We begin with a nanobody and its target, the molecular chaperone DnaK from Streptomyces, of which this sequence may be a single domain.

Target: MTPDTSPSRPAAGRLTAHEAGQHLEHERNARLTQLRVIEEAGQDGTDELLAAQKASTQRVLKEIEAAFARLADGSYGTCQDCRKPIPAERLEILPYARHCVPCQRQTT

Starting nanobody: EVQLVESGGGLVQPGRSLTLSCAASGFAVSERYMGWYRQAPGKQRELVAAIFSKYITYADSVKGRFTISRDNAKNSIYLQMNSLRPEDTALYYCAAKRVLEEERYWGQGTQVTVSS

Predicted starting complex, target first:
Amino acid sequence: MTPDTSPSRPAAGRLTAHEAGQHLEHERNARLTQLRVIEEAGQDGTDELLAAQKASTQRVLKEIEAAFARLADGSYGTCQDCRKPIPAERLEILPYARHCVPCQRQTT
Amino acid sequence: EVQLVESGGGLVQPGRSLTLSCAASGFAVSERYMGWYRQAPGKQRELVAAIFSKYITYADSVKGRFTISRDNAKNSIYLQMNSLRPEDTALYYCAAKRVLEEERYWGQGTQVTVSS
Repeated sequence: MTPDTSPSRPAAGRLTAHEAGQHLEHERNARLTQLRVIEEAGQDGTDELLAAQKASTQRVLKEIEAAFARLADGSYGTCQDCRKPIPAERLEILPYARHCVPCQRQTT
Repeated sequence: EVQLVESGGGLVQPGRSLTLSCAASGFAVSERYMGWYRQAPGKQRELVAAIFSKYITYADSVKGRFTISRDNAKNSIYLQMNSLRPEDTALYYCAAKRVLEEERYWGQGTQVTVSS
């Protein structure tokens, strides 16, 4: 049985909090699995490359948790620099993004 | 028609506990971003804790000491404040925000004073 979604037209370019939460949960689960694999492989004695991969994975997990915090307080999807909406297509690809593309591009 | 009424503030000694309550009317707390904010004299209002759906966040300064909760049957949110410190002294506000709106509704606030 499939509900008819005709009455709930999605706003163009927007994610619901439910959709964003699902994306973040998927990303978190993938990163936690990756971390478990890295920790299991590290018991074979190869440390430097795995340590770098572990640190990178942990940084992404911290970003994901910060994005969950933004879902809780209602600021998710707002660029932290310019305060304009982050495009939904960016959030679909990078659900923990803090900035719109222009603001993410720091000059130099 | 929309109302947020805070209660439970008071004067307490450091290390003690308080529970703040916020009763909402005119909307269901389950349908809004709900939160506790505080403002100390001369400072800007800051987030203390927020809850929406299953998502909860806390300010770093209160993690491990404060707990936000929601009771849909009583249409209320709560803030359990343990191990209170003098720097927790502030006027505490309950706030609600609709999903697609930027503005928050604010209660009148309840004073919490932590002093020897």

Every structure here, and every verdict on whether binding rose, fell or held, was computed rather than measured. Residues are numbered sequentially along each chain, without an antibody numbering scheme.

The starting design sat on a patch of helices and adjoining loops, leaning mostly on CDR2. Its Phe52 lay against the target's Ala17 and Ala72, Thr57 against Ala69 and Ala72, and Ala50 against Asp73. Its Tyr55 covered the target's Phe68, Leu71 and Ala72 and hydrogen-bonded to Glu25, which also formed a salt bridge with the binder's Lys54. From CDR1, Tyr33 rested on the target's Asp73 and Gly74, and from CDR3, Arg104 hydrogen-bonded to the backbone of Asp73.

Each trial edited the best nanobody so far, which I'll call the working design.

## Trial 1: position 100

With phenylalanine in place of Leu100, computed binding went up. In CDR3, the leucine had found no steady partner, whereas the ring lay against the target's Arg14. An aromatic face can pair well with arginine's flat, charged end, which may have helped. Phe100 was carried forward.

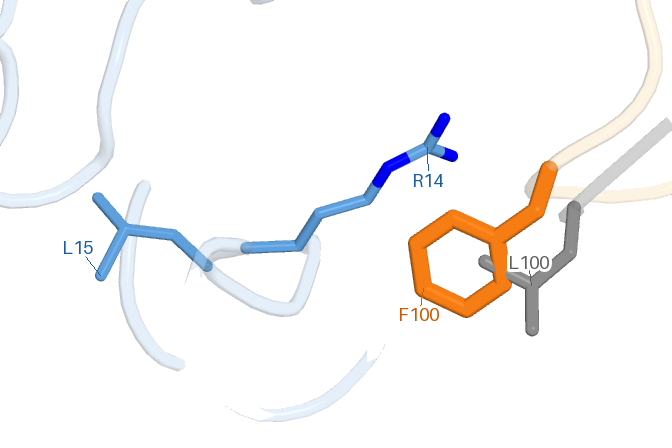
Phenylalanine (orange) in place of Leu100 (gray), with the target's Arg14 and Leu15 (blue). Only one of the repeated predictions is pictured each time, with dashes for its possible hydrogen bonds; the discussion ignores those that don't recur across predictions.

## Trial 2: positions 51 and 100

Tyrosine in place of both Ile51 and Phe100 left computed binding about level. In CDR2, either side chain at 51 only grazed the target's Ala72. Tyr100 gave up the target's Arg14 and just brushed Thr16, and a hydrogen bond from the binder's Lys97 to the target's Gly74 backbone disappeared. The contacts don't explain why these losses cost so little. Neither edit was kept.

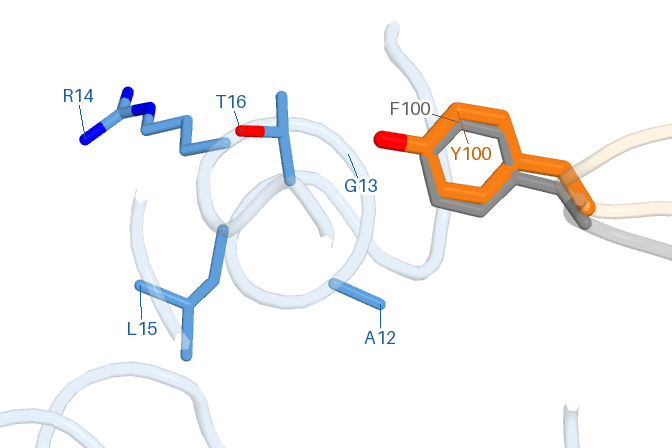
Tyrosine in place of Phe100, with the target's Ala12 through Thr16.

## Trial 3: positions 56 and 57

Methionine in place of Ile56, with tyrosine in place of Thr57, made a far poorer predicted binder. In CDR2, Ile56 had scarcely reached the target's Ala72, while Thr57 had fitted against Ala69 and Ala72. The variant could not be placed reliably on the target. Perhaps a large ring had no room so close to the helix, but either edit could have been responsible.

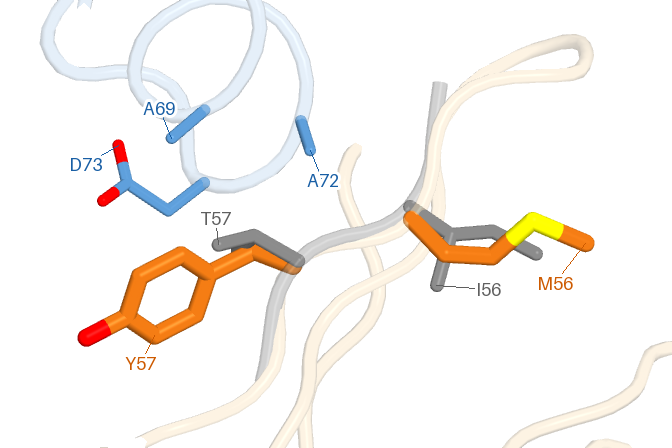
Methionine in place of Ile56 and tyrosine in place of Thr57, laid onto the earlier pose by the target's Ala69, Ala72 and Asp73.

## Trial 4: positions 33 and 100

Next came phenylalanine in place of Tyr33 and tyrosine in place of Phe100, and computed binding went down sharply. The old residues had met the target's Asp73 and Gly74, and Arg14, respectively; the new ones had no dependable placement. Since Tyr100 had been tolerated in trial 2, we might suspect the lost hydroxyl at 33, though that edit was never tested alone.

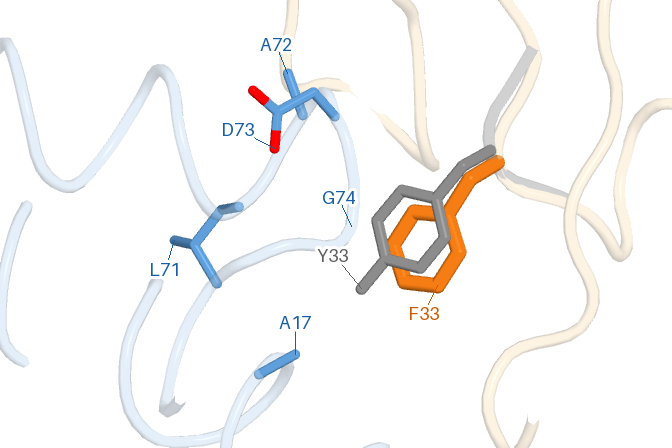
Phenylalanine in place of Tyr33, with the target's Ala17 and Leu71 through Gly74.

## Trial 5: positions 33 and 57

The variant with valine in place of Tyr33 and tyrosine in place of Thr57 was a much poorer predicted binder. Packing on the target's Asp73 and Gly74, and on Ala69 and Ala72, gave way to an uncertain complex. Valine offered the acidic Asp73 nothing polar, and tyrosine again added bulk beside the helix. Either could have mattered.

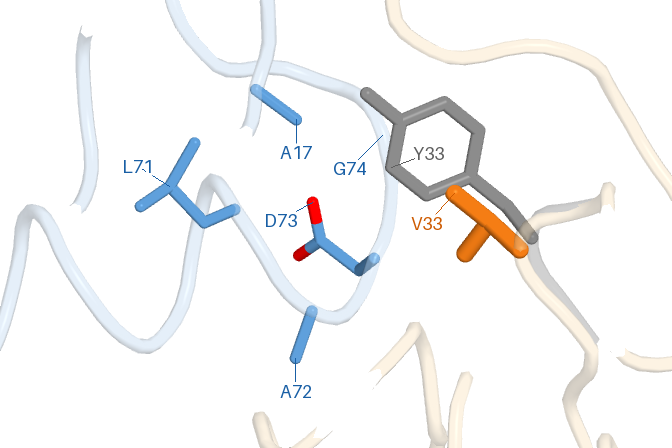
Valine in place of Tyr33, overlaid on the earlier pose near the target's Ala72, Asp73 and Gly74.

## Trial 6: positions 33 and 52

Leucine in place of Tyr33, together with tyrosine in place of Phe52, sent computed binding far down. The original rings had between them covered the target's Ala17, Ala72, Asp73 and Gly74. One edit removed a hydroxyl and a ring, and the other added a hydroxyl, but without a trustworthy structure the contacts cannot tell us which hurt.

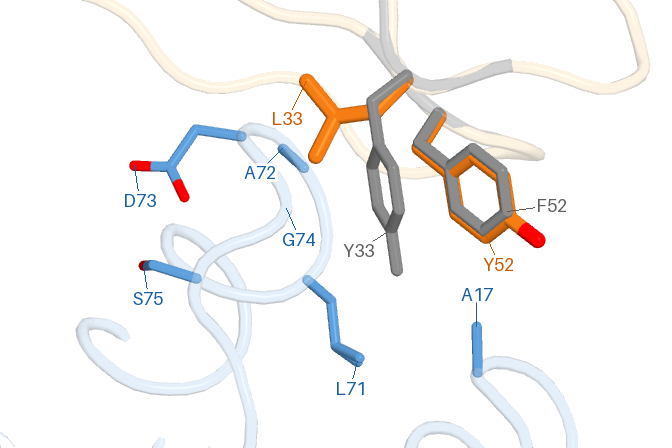
Leucine in place of Tyr33 and tyrosine in place of Phe52, set on the earlier pose with the target's Ala17 and Leu71 through Ser75.

## Trial 7: positions 33 and 50

With serine in place of Tyr33 and arginine in place of Ala50, the nanobody was a poorer predicted binder. Locally, the chemistry looked attractive: Ser33 hydrogen-bonded to the backbone of the target's Ala72 and Asp73, and Arg50 formed a salt bridge with Asp73, where alanine had simply packed.

But the nanobody shifted. Its Tyr55 and Lys97 gained hydrogen bonds to the target's backbone at Ala17 and Asp73, while Phe52 left Ala17, and Lys97 and Arg104 lost their bonds to Gly74 and Asp73. The rearrangement may have cost more than it returned, and the working design stood.

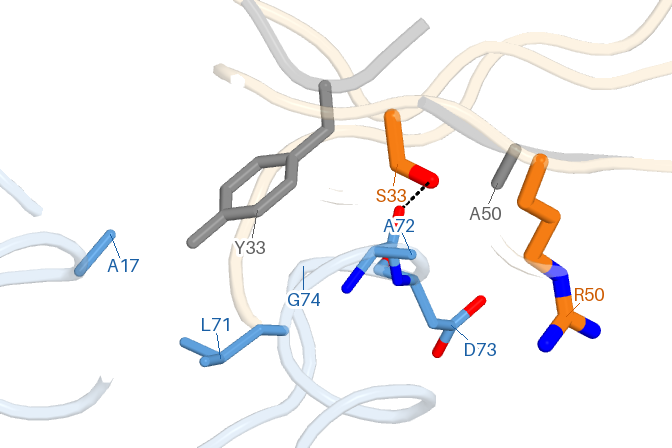
Serine in place of Tyr33 and arginine in place of Ala50, with the target's Ala72, Asp73 and Gly74.

## Trial 8: position 97

A single edit, tyrosine in place of Lys97, drove computed binding steeply down. This CDR3 lysine had hydrogen-bonded to the target's Gly74 backbone, and its replacement left no convincing fit. That bond had vanished harmlessly in trial 2, so the ring's bulk or the missing positive charge seems a likelier cause.

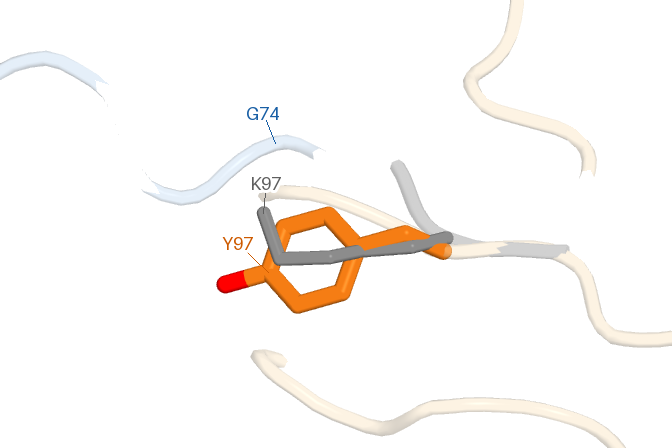
Tyrosine in place of Lys97, superimposed on the earlier pose beside the target's Gly74.

## Trial 9: position 100

Aspartate in place of Phe100 made little difference to computed binding. The packing on the target's Arg14 went, as did the bond from the binder's Lys97 to Gly74, and aspartate found no lasting partner. So a ring on Arg14 was not essential. An acid near an arginine might compensate electrostatically, but no contact showed that. Phe100 stayed.

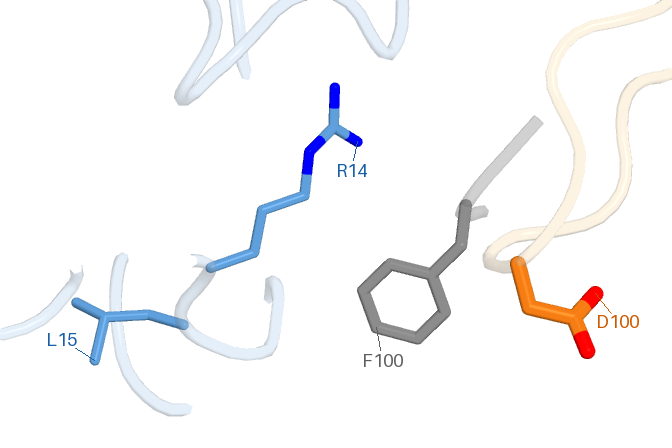
Aspartate in place of Phe100, with the target's Arg14 and Leu15.

## Trial 10: positions 51 and 100

Valine in place of both Ile51 and Phe100 gave a poorer predicted binder. Position 51 still only skimmed the target's Ala72, while Val100 traded Arg14 for a faint touch on Pro7. Like the original leucine, valine had neither a ring nor a negative charge to offer arginine, a possible explanation, although Val51 may have contributed.

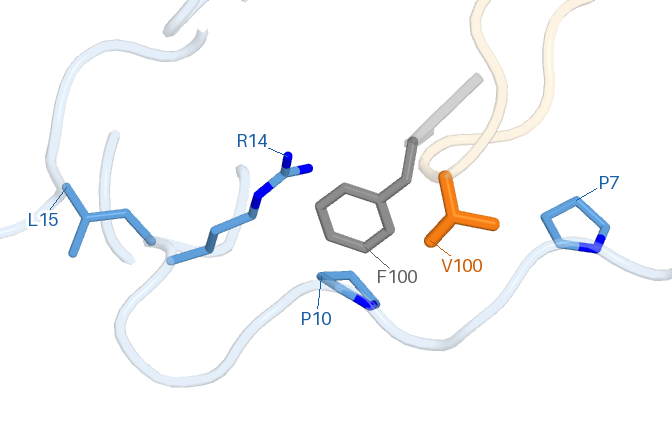
Valine in place of Phe100, with the target's Pro7, Pro10, Arg14 and Leu15.

## Trial 11: positions 55 and 102

With phenylalanine in place of Tyr55 and isoleucine in place of Glu102, computed binding went down a long way. Tyr55 had covered the target's Phe68, Leu71 and Ala72, while Glu102, in CDR3, had made no regular contact. The variant's position was unresolved. It is tempting to blame the missing hydroxyl, but exchanging a charge for a greasy side chain could also have disturbed CDR3.

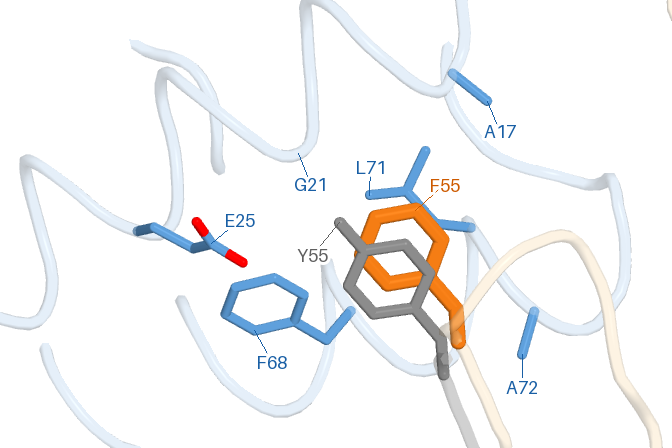
Phenylalanine in place of Tyr55, with the target's Glu25, Phe68, Leu71 and Ala72.

## Trial 12: positions 97 and 104

Glycine in place of Lys97 and asparagine in place of Arg104 produced a far poorer predicted binder. These long, positive side chains had reached the target's backbone at Gly74 and Asp73, and no credible arrangement emerged without them. The end of a helix exposes carbonyl oxygens that welcome such donors, so lost reach and charge plausibly mattered.

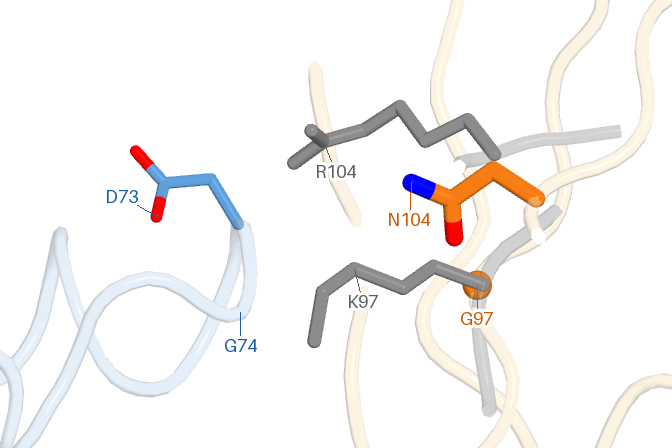
Glycine in place of Lys97 and asparagine in place of Arg104, laid onto the earlier pose by the target's Asp73 and Gly74.

## Trial 13: positions 33 and 52

For phenylalanine in place of Tyr33 with methionine in place of Phe52, computed binding went down heavily. The old contacts, with the target's Asp73 and Gly74 and with Ala17 and Ala72, had no reliable successors. Every purely hydrocarbon replacement at 33 had now accompanied a large drop, though always beside another edit, here a flexible chain replacing a rigid ring.

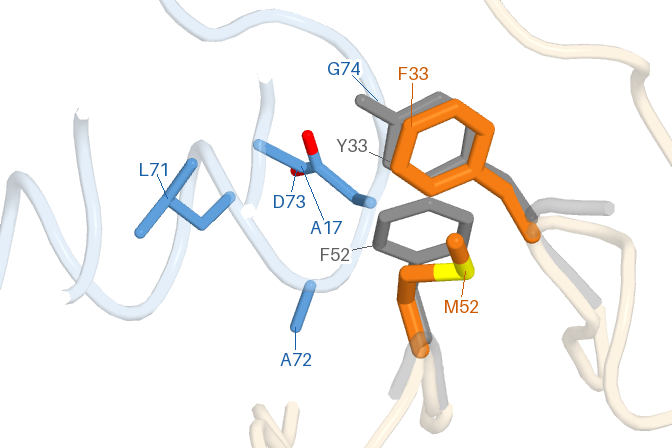
Phenylalanine in place of Tyr33 and methionine in place of Phe52, with the target's Ala17 and Leu71 through Gly74.

## Trial 14: positions 33 and 52

Threonine in place of Tyr33, with tyrosine in place of Phe52, made a far better predicted binder. Both positions kept their partners, and Thr33 added the target's Ala72 while Tyr52 added Leu71. The nanobody resettled, bringing its Tyr55 against the target's Glu25, Lys97 against Gly74 and Val99 against Ala17. Meanwhile Tyr55 left the target's Ala72, and Phe100 left Arg14.

Compare trial 6, which differed only in having leucine at 33. Alongside Tyr52, then, the choice at 33 was decisive, perhaps because a small polar residue suited the exposed backbone at the helix end. Both edits entered the working design.

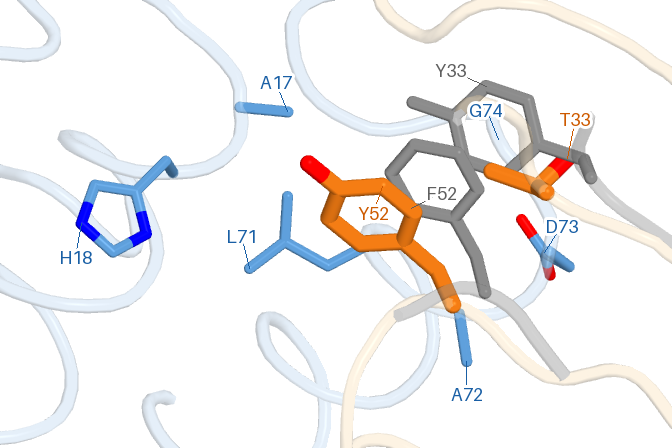
Threonine in place of Tyr33 and tyrosine in place of Phe52, with the target's Ala17, His18 and Leu71 through Gly74.

## Trial 15: positions 52 and 55

Asparagine in place of Tyr52 and glutamate in place of Tyr55 brought computed binding down drastically. The tyrosines had spanned the target's Ala17, Gly21, Glu25, Phe68, Leu71 and Ala72, with Tyr55 hydrogen-bonding to Glu25. Their replacements yielded no well-defined complex. Stripping the rings from a largely nonpolar surface probably hurt, as might putting an acid near Glu25.

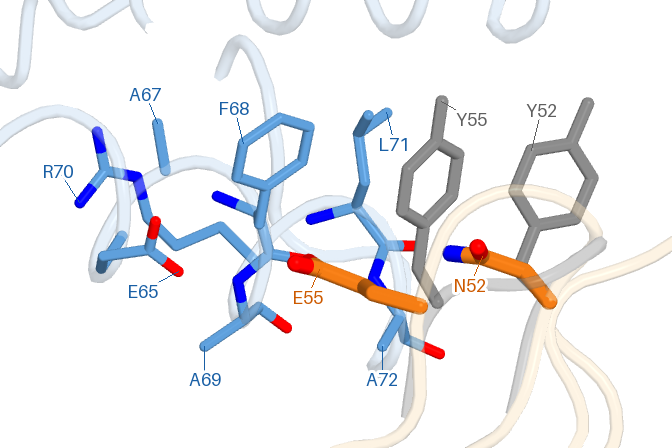
Asparagine in place of Tyr52 and glutamate in place of Tyr55, overlaid on the earlier pose with the target's Phe68, Leu71 and Ala72.

## Trial 16: positions 33 and 53

With serine in place of Thr33 and glutamate in place of Ser53, computed binding went up. Where threonine had packed, Ser33 hydrogen-bonded to the backbone of the target's Ala72, Asp73 and Gly74. In CDR2, Ser53 had lacked a stable partner, but the longer glutamate lay against the target's His18 and hydrogen-bonded to it. The binder's Phe100 also gained contact with Ala17 and Gly77. Either edit could account for the gain, and both were kept.

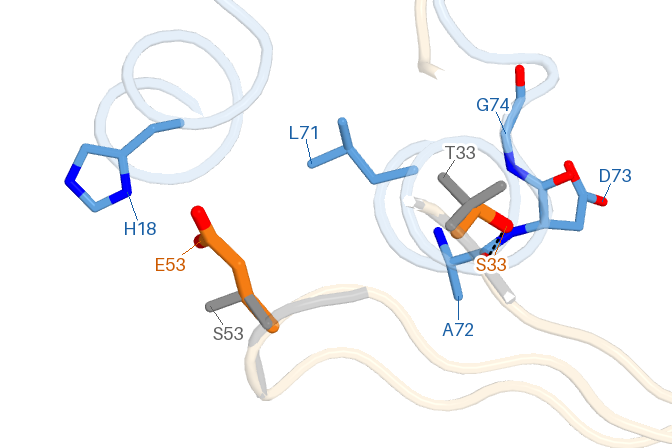
Serine in place of Thr33 and glutamate in place of Ser53, with the target's His18 and Leu71 through Gly74.

## Trial 17: positions 51 and 101

Valine in place of Ile51 and histidine in place of Glu101 left computed binding essentially unchanged. Position 51 still just brushed the target's Ala72, and neither residue at 101, in CDR3, engaged the target consistently, which may explain the tolerance. The binder's Phe100 slipped off Ala17. These edits were not adopted.

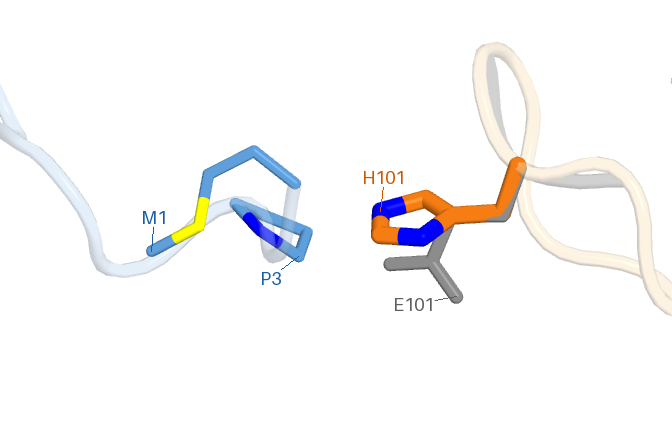
Histidine in place of Glu101, with the target's Met1 and Pro3.

## The final design

The best design overall came from trial 16: EVQLVESGGGLVQPGRSLTLSCAASGFAVSERSMGWYRQAPGKQRELVAAIYEKYITYADSVKGRFTISRDNAKNSIYLQMNSLRPEDTALYYCAAKRVFEEERYWGQGTQVTVSS

It carried Ser33, Tyr52, Glu53 and Phe100, and was a far better predicted binder than the start, with a confidently modelled interface.

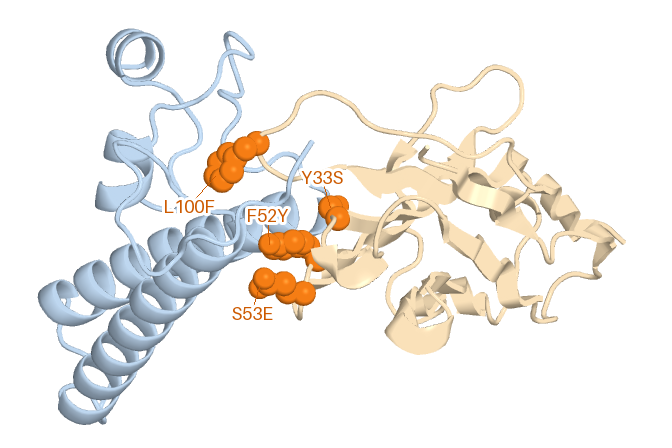
The final complex, with the target pale blue, the binder pale orange and side chains that differ from the start as orange spheres.

So what does this target want? Around its Ala72, Asp73 and Gly74, the predictions favored hydrogen bonds to the backbone, from a small hydroxyl side chain at binder position 33, in the company of Tyr52, and from long, positive Lys97 and Arg104. On the neighboring helical surface they favored tyrosines at binder positions 52 and 55, with Glu53 meeting the target's His18 and Lys54 meeting Glu25. CDR3 supplied nonpolar cover: Val99 lay on the target's Ala17, Leu71, Gly74 and Tyr76, and Phe100 on Leu15 through Ala17, Tyr76, Gly77 and Leu91.

In the binder, the predictions disfavored tyrosine at 97. They also went against variants with hydrocarbon side chains at 33, bulky ones at 50 or 57, no ring at 52 or no tyrosine at 55, though those warnings rest on paired edits and deserve more caution.